# A nanobody against a YolD-like protein, edit by edit

The starting design is a nanobody (VHH) that sits across strands and a neighbouring helix of its target, a YolD-like family protein from Bacillales. None of these binders has been made or tested; all structures and binding effects are computed.

Target sequence: MGIGTSYAGRQASRQRTTPPGVTKQERESFLYLLRDSGMEDYAVTVSWWVSLDGECGNTQSMWGVVKWVDPKARKVQLVNETRSEWIELEQIVNVRG

Starting design: EVQLVESGGGLVQPGRSLTLSCAASGFTSGPSNVGWYRQAPGKQRELVAAIYPGSTWYADSVKGRFTISRDNAKNSIYLQMNSLRPEDTALYYCAAQPRRDVWNIYWGQGTQVTVSS

Numbering runs sequentially along each chain, without an antibody scheme, and residues belong to the binder unless marked as the target's.

N33, Y37, L47, A50, Y52, A95, Q97 and I105 gather around target W68, a strand tryptophan. In the CDR2 loop, Y52 and W57 hydrogen-bond to target Q77 and S84 respectively. In CDR3, W103 reaches target L34 and R35 on the helix. Each design below is compared with its parent, the best design up to that point.

## Around the target's W68

Should we expect V34→M to boost binding?

Result: Yes, a boost is predicted. This CDR1 position only grazes target W68, whether it holds branched valine or longer, flexible methionine. Elsewhere, R45 no longer sits close to the likewise positive target K72, though the contacts offer no direct explanation for the gain. M34 is carried forward.

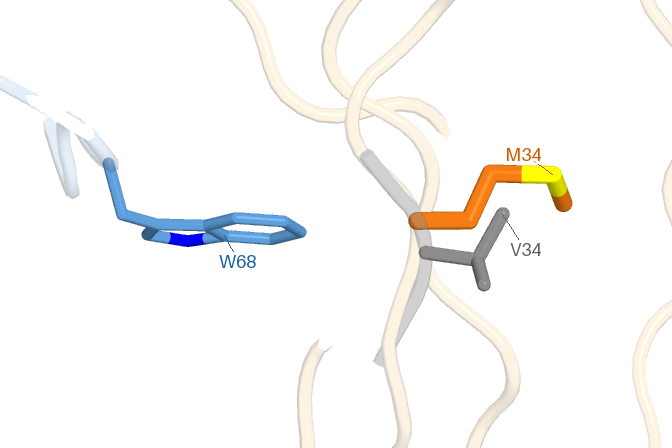
V34→M beside target W68, with the old side chain in gray, the new one in orange and the target in blue. Here and below, any dashes link polar atoms that lie close in one sampled model; the text follows the consensus of the predictions, so the two can differ.

Which direction does predicted affinity move with I105→S?

Result: Sharply downward. In this parent, I105 of CDR3 rests against target D70 and P71, whereas the small, polar serine just brushes target V69. R99 also loses a hydrogen bond to the backbone of target M39. R45 gains a salt bridge to target D70 but nears target K72 again, apparently a poor trade. The parent stays.

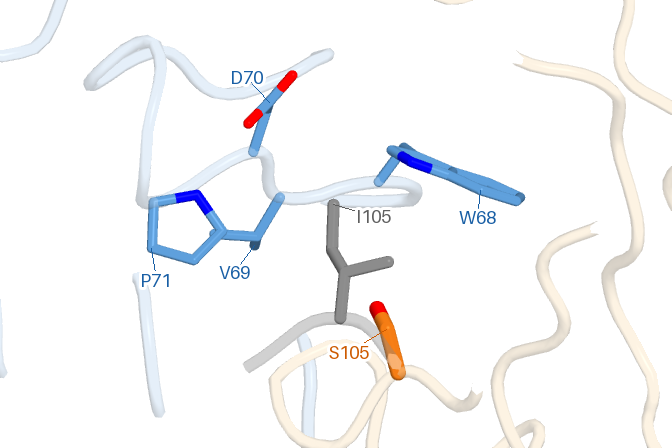
I105→S with target W68, V69, D70 and P71.

Might the design with Y52→S and Q97→Y be expected to bind more poorly?

Result: Yes, far poorer binding is expected. In the parent, Y52 lies against target K67 and W68 and hydrogen-bonds to target Q77, while Q97 in CDR3 bonds to the backbone of target V69. The variant cannot be placed reliably on the target and is dropped. Shrinking one side chain or enlarging the other could be responsible.

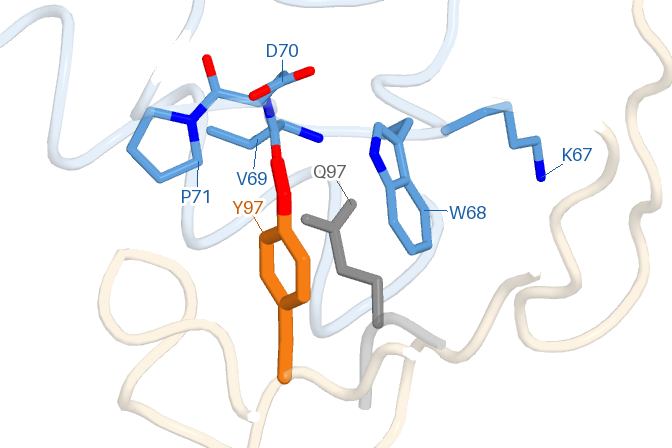
Q97→Y beside the target stretch from K67 to P71.

## CDR1, CDR2 and the reach toward the helix

What do S29→F and M34→I together do to binding in the model?

Result: They enhance predicted binding. Neither serine nor phenylalanine at 29 keeps in touch with the target, and I34 skims target W68 as methionine does. The new contacts are in CDR3, where R99 and V102 settle against target M39, so these CDR1 edits may act through loop shape. Both pass into the new parent.

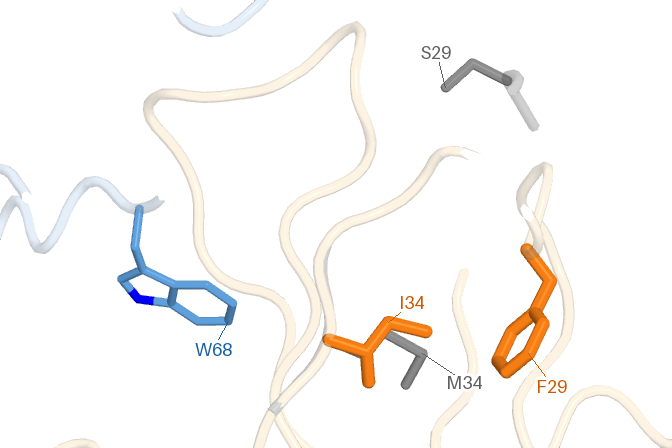
M34→I and S29→F, shown with target W68.

Is predicted binding diminished in the W57→L design?

Result: Yes, greatly, and the edit is discarded. The parent's W57 lies against target Q77 and W86 and hydrogen-bonds to target S84. Leucine is hydrophobic too, but has neither the broad ring nor a side-chain hydrogen-bond donor, which may be why no dependable binding arrangement emerges.

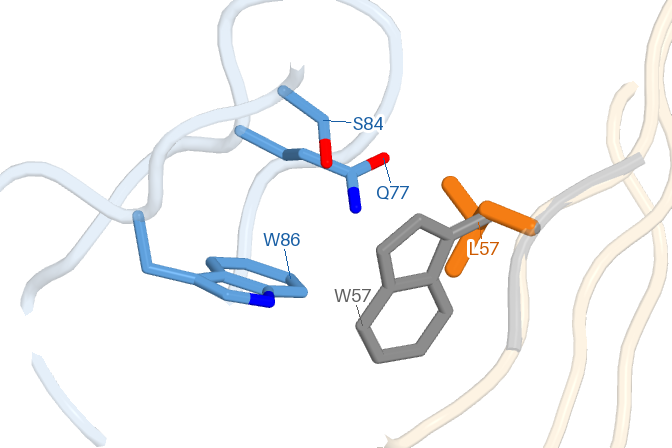
W57→L, laid onto the parent's pose, with target Q77, S84 and W86.

Is F29→S with W103→F a predicted gain, a loss or neutral?

Result: A predicted loss. The smaller ring at 103 keeps target L31, R35 and V69 but gives up target L89, and position 29 still makes no lasting contact. V102 picks up target V69, while both it and R99 let go of target M39. This design alone cannot separate the edits, and neither is kept.

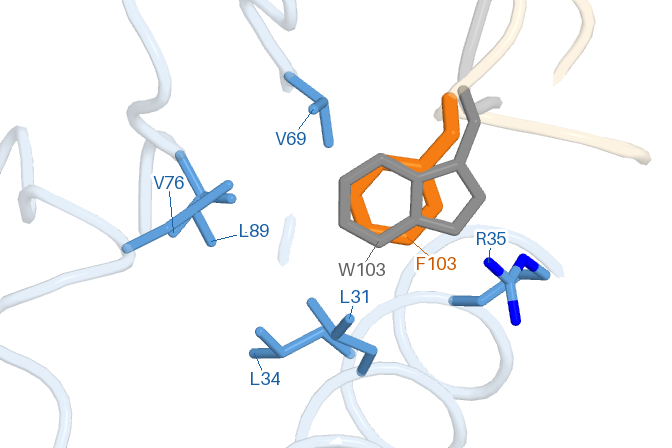
W103→F among target L31, L34, R35, V69, V76 and L89.

Should we expect Y52→T with R99→K to boost binding?

Result: No, expect a steep decline. The complex becomes too uncertain to read. Threonine is probably too short to replace the tyrosine's reach to target K67 and Q77. Lysine preserves the charge of R99, which leans on target M39 in the parent, but changes its shape, so either edit could contribute. The parent stands.

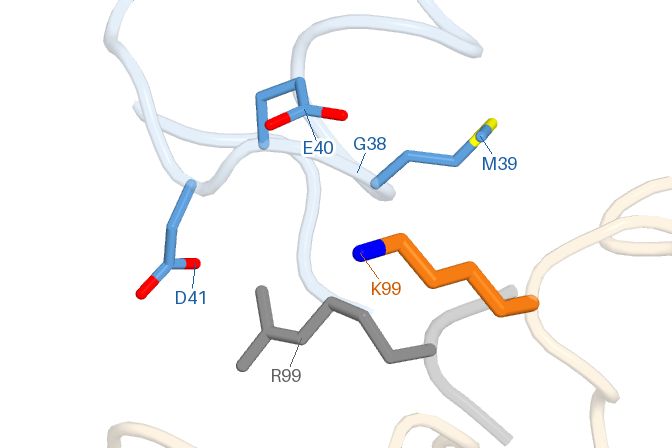
R99→K near target G38, M39, E40 and D41.

Which way does modelled affinity move with Y52→G alone?

Result: Far downward, so Y52 stays. Glycine removes both the ring that meets target K67 and W68 and the hydroxyl that bonds to target Q77, and it may loosen CDR2 as well. This edit by itself leaves the nanobody without a convincing placement.

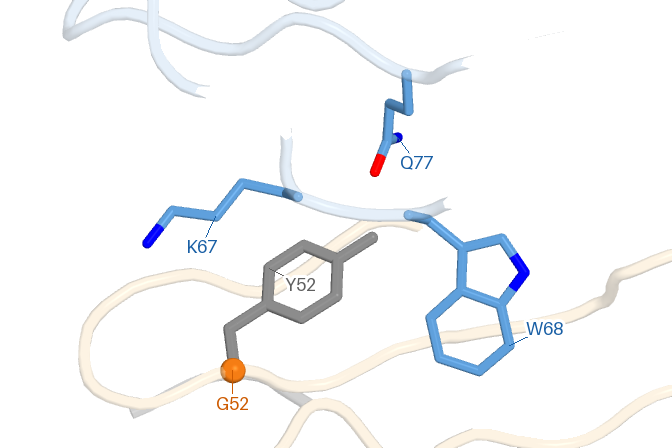
Y52→G with target K67, W68 and Q77.

Might W57→Q with A95→R be expected to weaken binding?

Result: Yes, much weaker binding is expected. Glutamine removes the aromatic face that meets target Q77 and W86. Arginine puts a long, charged chain where a small alanine, at the base of CDR3, fits against target W68. Either could explain why no reliable complex is found, and both are set aside.

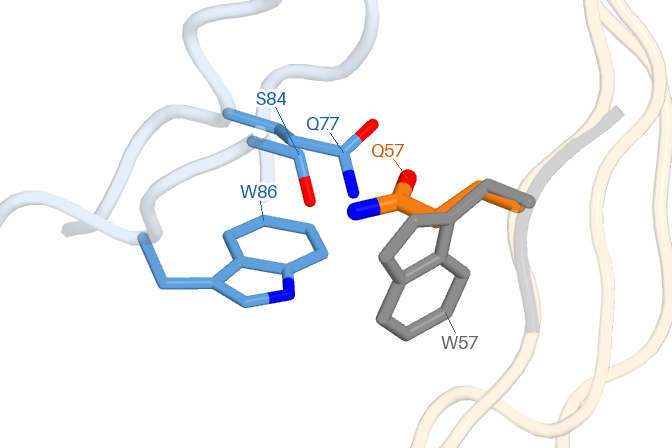
W57→Q, superimposed on the parent's pose, with target Q77, S84 and W86.

## CDR3 between the target's helix and P71

What does W103→F on its own do to modelled binding?

Result: It enhances predicted binding. Phenylalanine trades target L89 for target L34 on the helix, keeping target L31, R35 and V69. R100 gains hydrogen bonds to the backbone of target G38 and M39, and Y37 presses against target D70. Some contacts go, including the bond from W57 to target S84, but the smaller ring may let CDR3 sit better along the helix.

F103 joins the parent. The earlier design with this edit differs only in having serine at 29, so F29 appears to help despite making no steady contact.

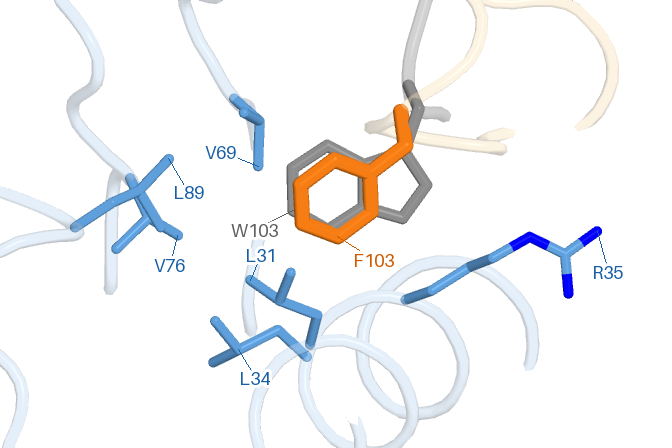
W103→F with target L31, L34, R35, V69, V76 and L89.

Is predicted binding diminished by I105→S in this parent?

Result: No, it is predicted to stay about the same. Serine gives up isoleucine's contacts with target W68 and P71. In possible compensation, R45 forms a salt bridge with target D70 and rests against target K72, and W57 regains its bond to target S84. The edit is not kept, but its cost evidently depends on the rest of the binder.

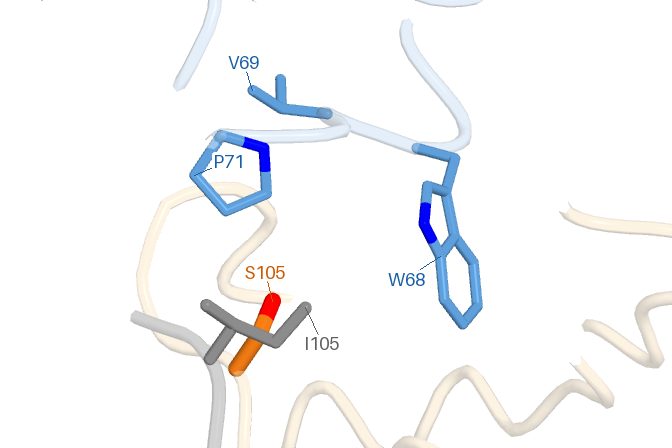
I105→S beside target W68, V69 and P71.

Does R100→Y with D101→N count as a gain, a loss or neutral?

Result: A large predicted loss. Tyrosine loses R100's hydrogen bonds to the backbone of target G38 and M39. Neutral asparagine cannot reproduce D101's salt bridge with target R35 and finds no stable contact. V102 and F103 also shed some packing, suggesting that the charged pair helps hold CDR3 in place. The parent keeps both residues.

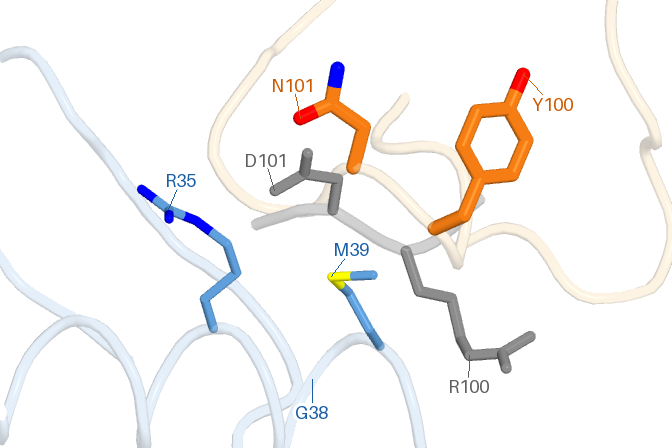
R100→Y and D101→N with target R35, G38 and M39.

Should we expect a boost from I34→M together with I105→S?

Result: Yes, stronger binding is predicted. Position 34 remains at the fringe of target W68, S105 again gives up target W68 and P71, and Y52 slips off target W68. These contacts do not explain the gain. Since I105→S alone is about neutral in the same parent, methionine seems to make the difference, perhaps through packing within the nanobody. Both edits are carried forward.

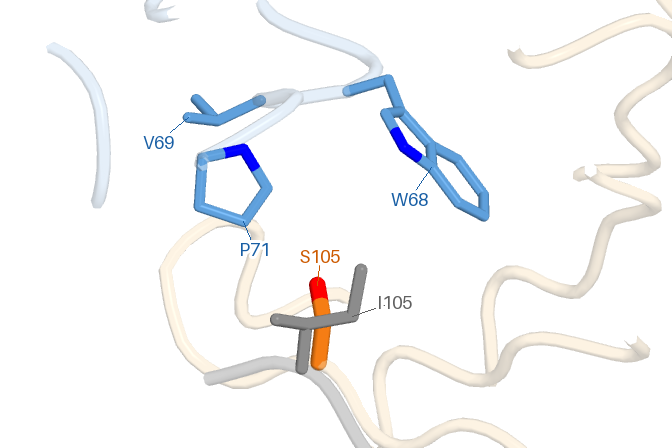
I105→S with target W68, V69 and P71.

## The strand face and the loops around it

Which direction does predicted affinity take with W57→L in this parent?

Result: Steeply downward, and W57 stays. Once again the leucine variant has no trustworthy placement. Here the parent's tryptophan lies against target Q77 and W86 without bonding to target S84, which suggests that its broad aromatic surface matters more than that hydrogen bond.

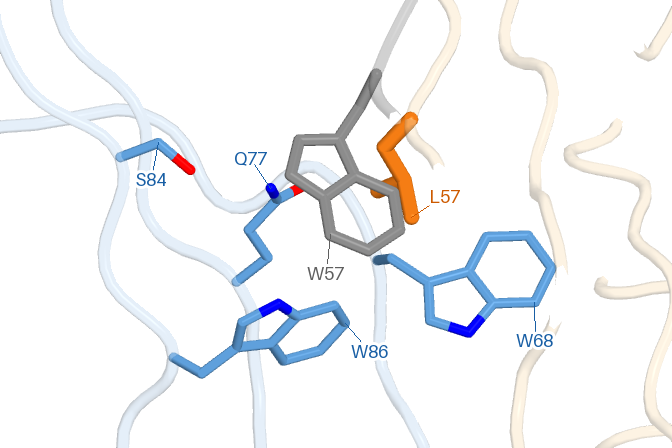
W57→L near target W68, Q77, S84 and W86.

Might the P98→D design be expected to bind more poorly?

Result: Yes, far poorer binding is expected. Neither residue holds a contact with the target, yet R100 loses its bonds to the backbone of target G38 and M39, and D101 comes away from target M39. Proline restricts the backbone and plausibly braces CDR3 so that its neighbours can reach the helix. It is retained.

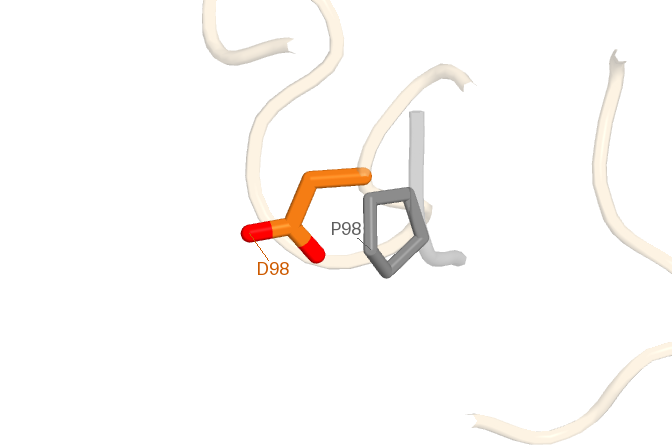
P98→D, with no target residue close enough to draw.

What does G35→Q do to computed binding?

Result: It severely impairs predicted binding. This CDR1 glycine sits just within reach of target W68, and with glutamine the model finds no secure fit. The added side chain probably intrudes on space needed by the target's ring or the binder residues around it. G35 stays.

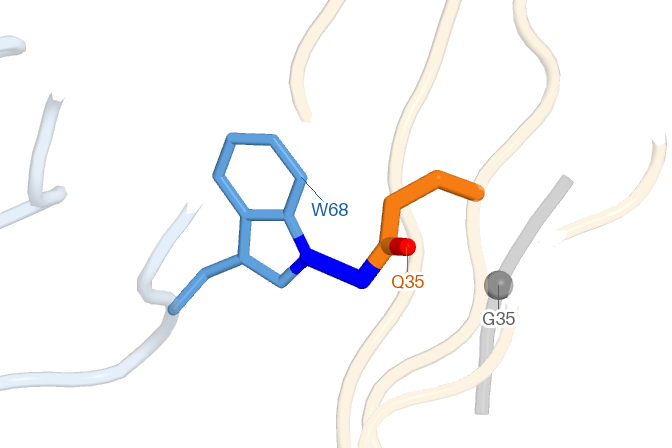
G35→Q next to target W68.

Is predicted binding diminished with V102→M and S105→L?

Result: Yes, heavily, and neither edit is kept. Methionine keeps target V66 and V69 but swaps target W68 for target G38 and K67, while leucine restores packing against target W68 and P71. Despite other gains, R100 loses its hydrogen bonds to the helix and D101 no longer rests on target R35. The added bulk may displace CDR3, though neither edit can be singled out.

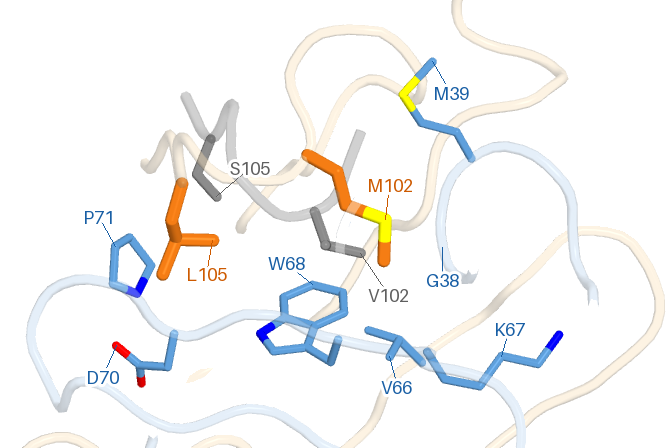
V102→M and S105→L among target G38, M39, V66, K67, W68, D70 and P71.

Is D101→Y with V102→A a gain, a loss or neutral?

Result: A large predicted loss. Tyrosine forfeits the salt bridge to target R35, and alanine only skims target V69 where valine nestles against target V66, W68 and V69. R100's hydrogen bonds disappear too, as does W107's contact with target P71. Lost charge and lost packing may both contribute, and the parent is unchanged.

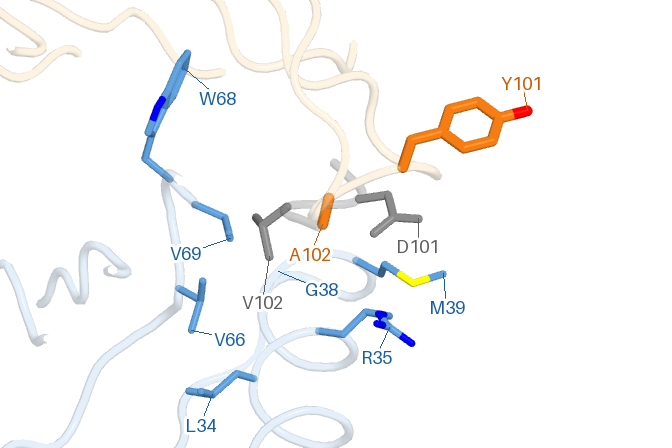
V102→A and D101→Y with target residues including R35, M39, V66, W68 and V69.

Should we expect Y52→L with F103→Y to boost binding?

Result: No, expect a large decline. No credible complex emerges, so the explanation rests on the parent. Leucine cannot make Y52's hydrogen bond to target Q77, and tyrosine at 103 brings a hydroxyl toward the nonpolar target L31, L34 and V69. Either could be costly, and both are dropped.

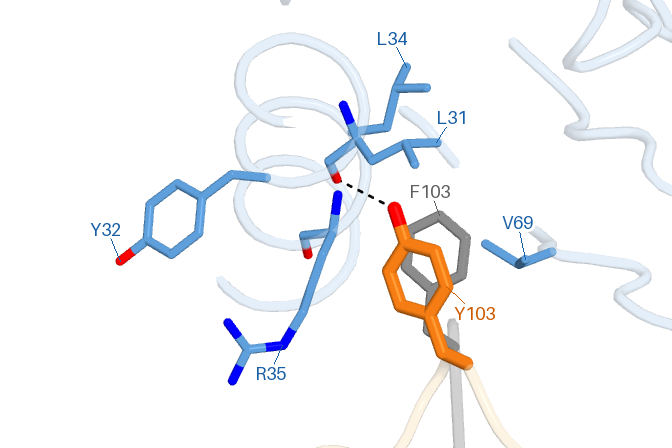
F103→Y among target L31, Y32, L34, R35 and V69.

## The whole interface

The best design overall carries S29→F, V34→M, W103→F and I105→S, and is predicted to bind far better than the start, with a confidently modelled interface.

Final design: EVQLVESGGGLVQPGRSLTLSCAASGFTFGPSNMGWYRQAPGKQRELVAAIYPGSTWYADSVKGRFTISRDNAKNSIYLQMNSLRPEDTALYYCAAQPRRDVFNSYWGQGTQVTVSS

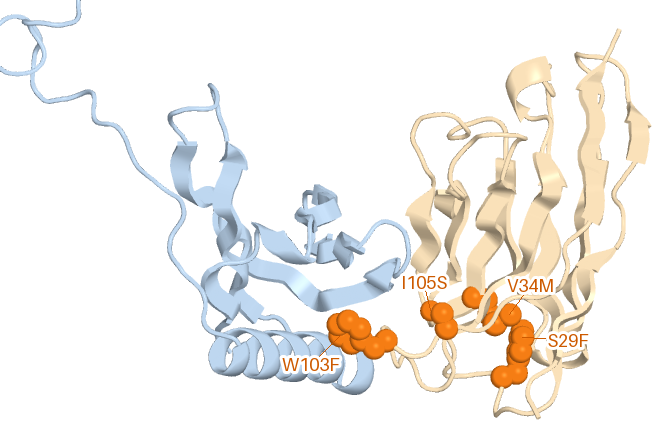
The final complex, with the target in pale blue, the binder in pale orange and side chains that differ from the start as orange spheres.

On the strands, the predictions favor a close fit around target W68, lined by N33, Y37, L47 and Q97, with small residues at 35, 50 and 95. Beside it they favor aromatics: Y52 for target K67 and Q77, and W57 for target Q77 and W86. Every design that replaces either ring fares far worse.

At the helix, they favor phenylalanine at 103 against the hydrophobic patch, a compact valine at 102 on the adjacent strand, an acidic residue at 101 facing target R35, and arginine at 100 to bond with the target backbone. P98, F29 and M34 seem to help indirectly, while the preference at 105 depends on context.

The predictions argue against crowding target W68, shrinking the CDR2 aromatics, or adding CDR3 contacts at the expense of its hydrogen bonds and salt bridge to the helix.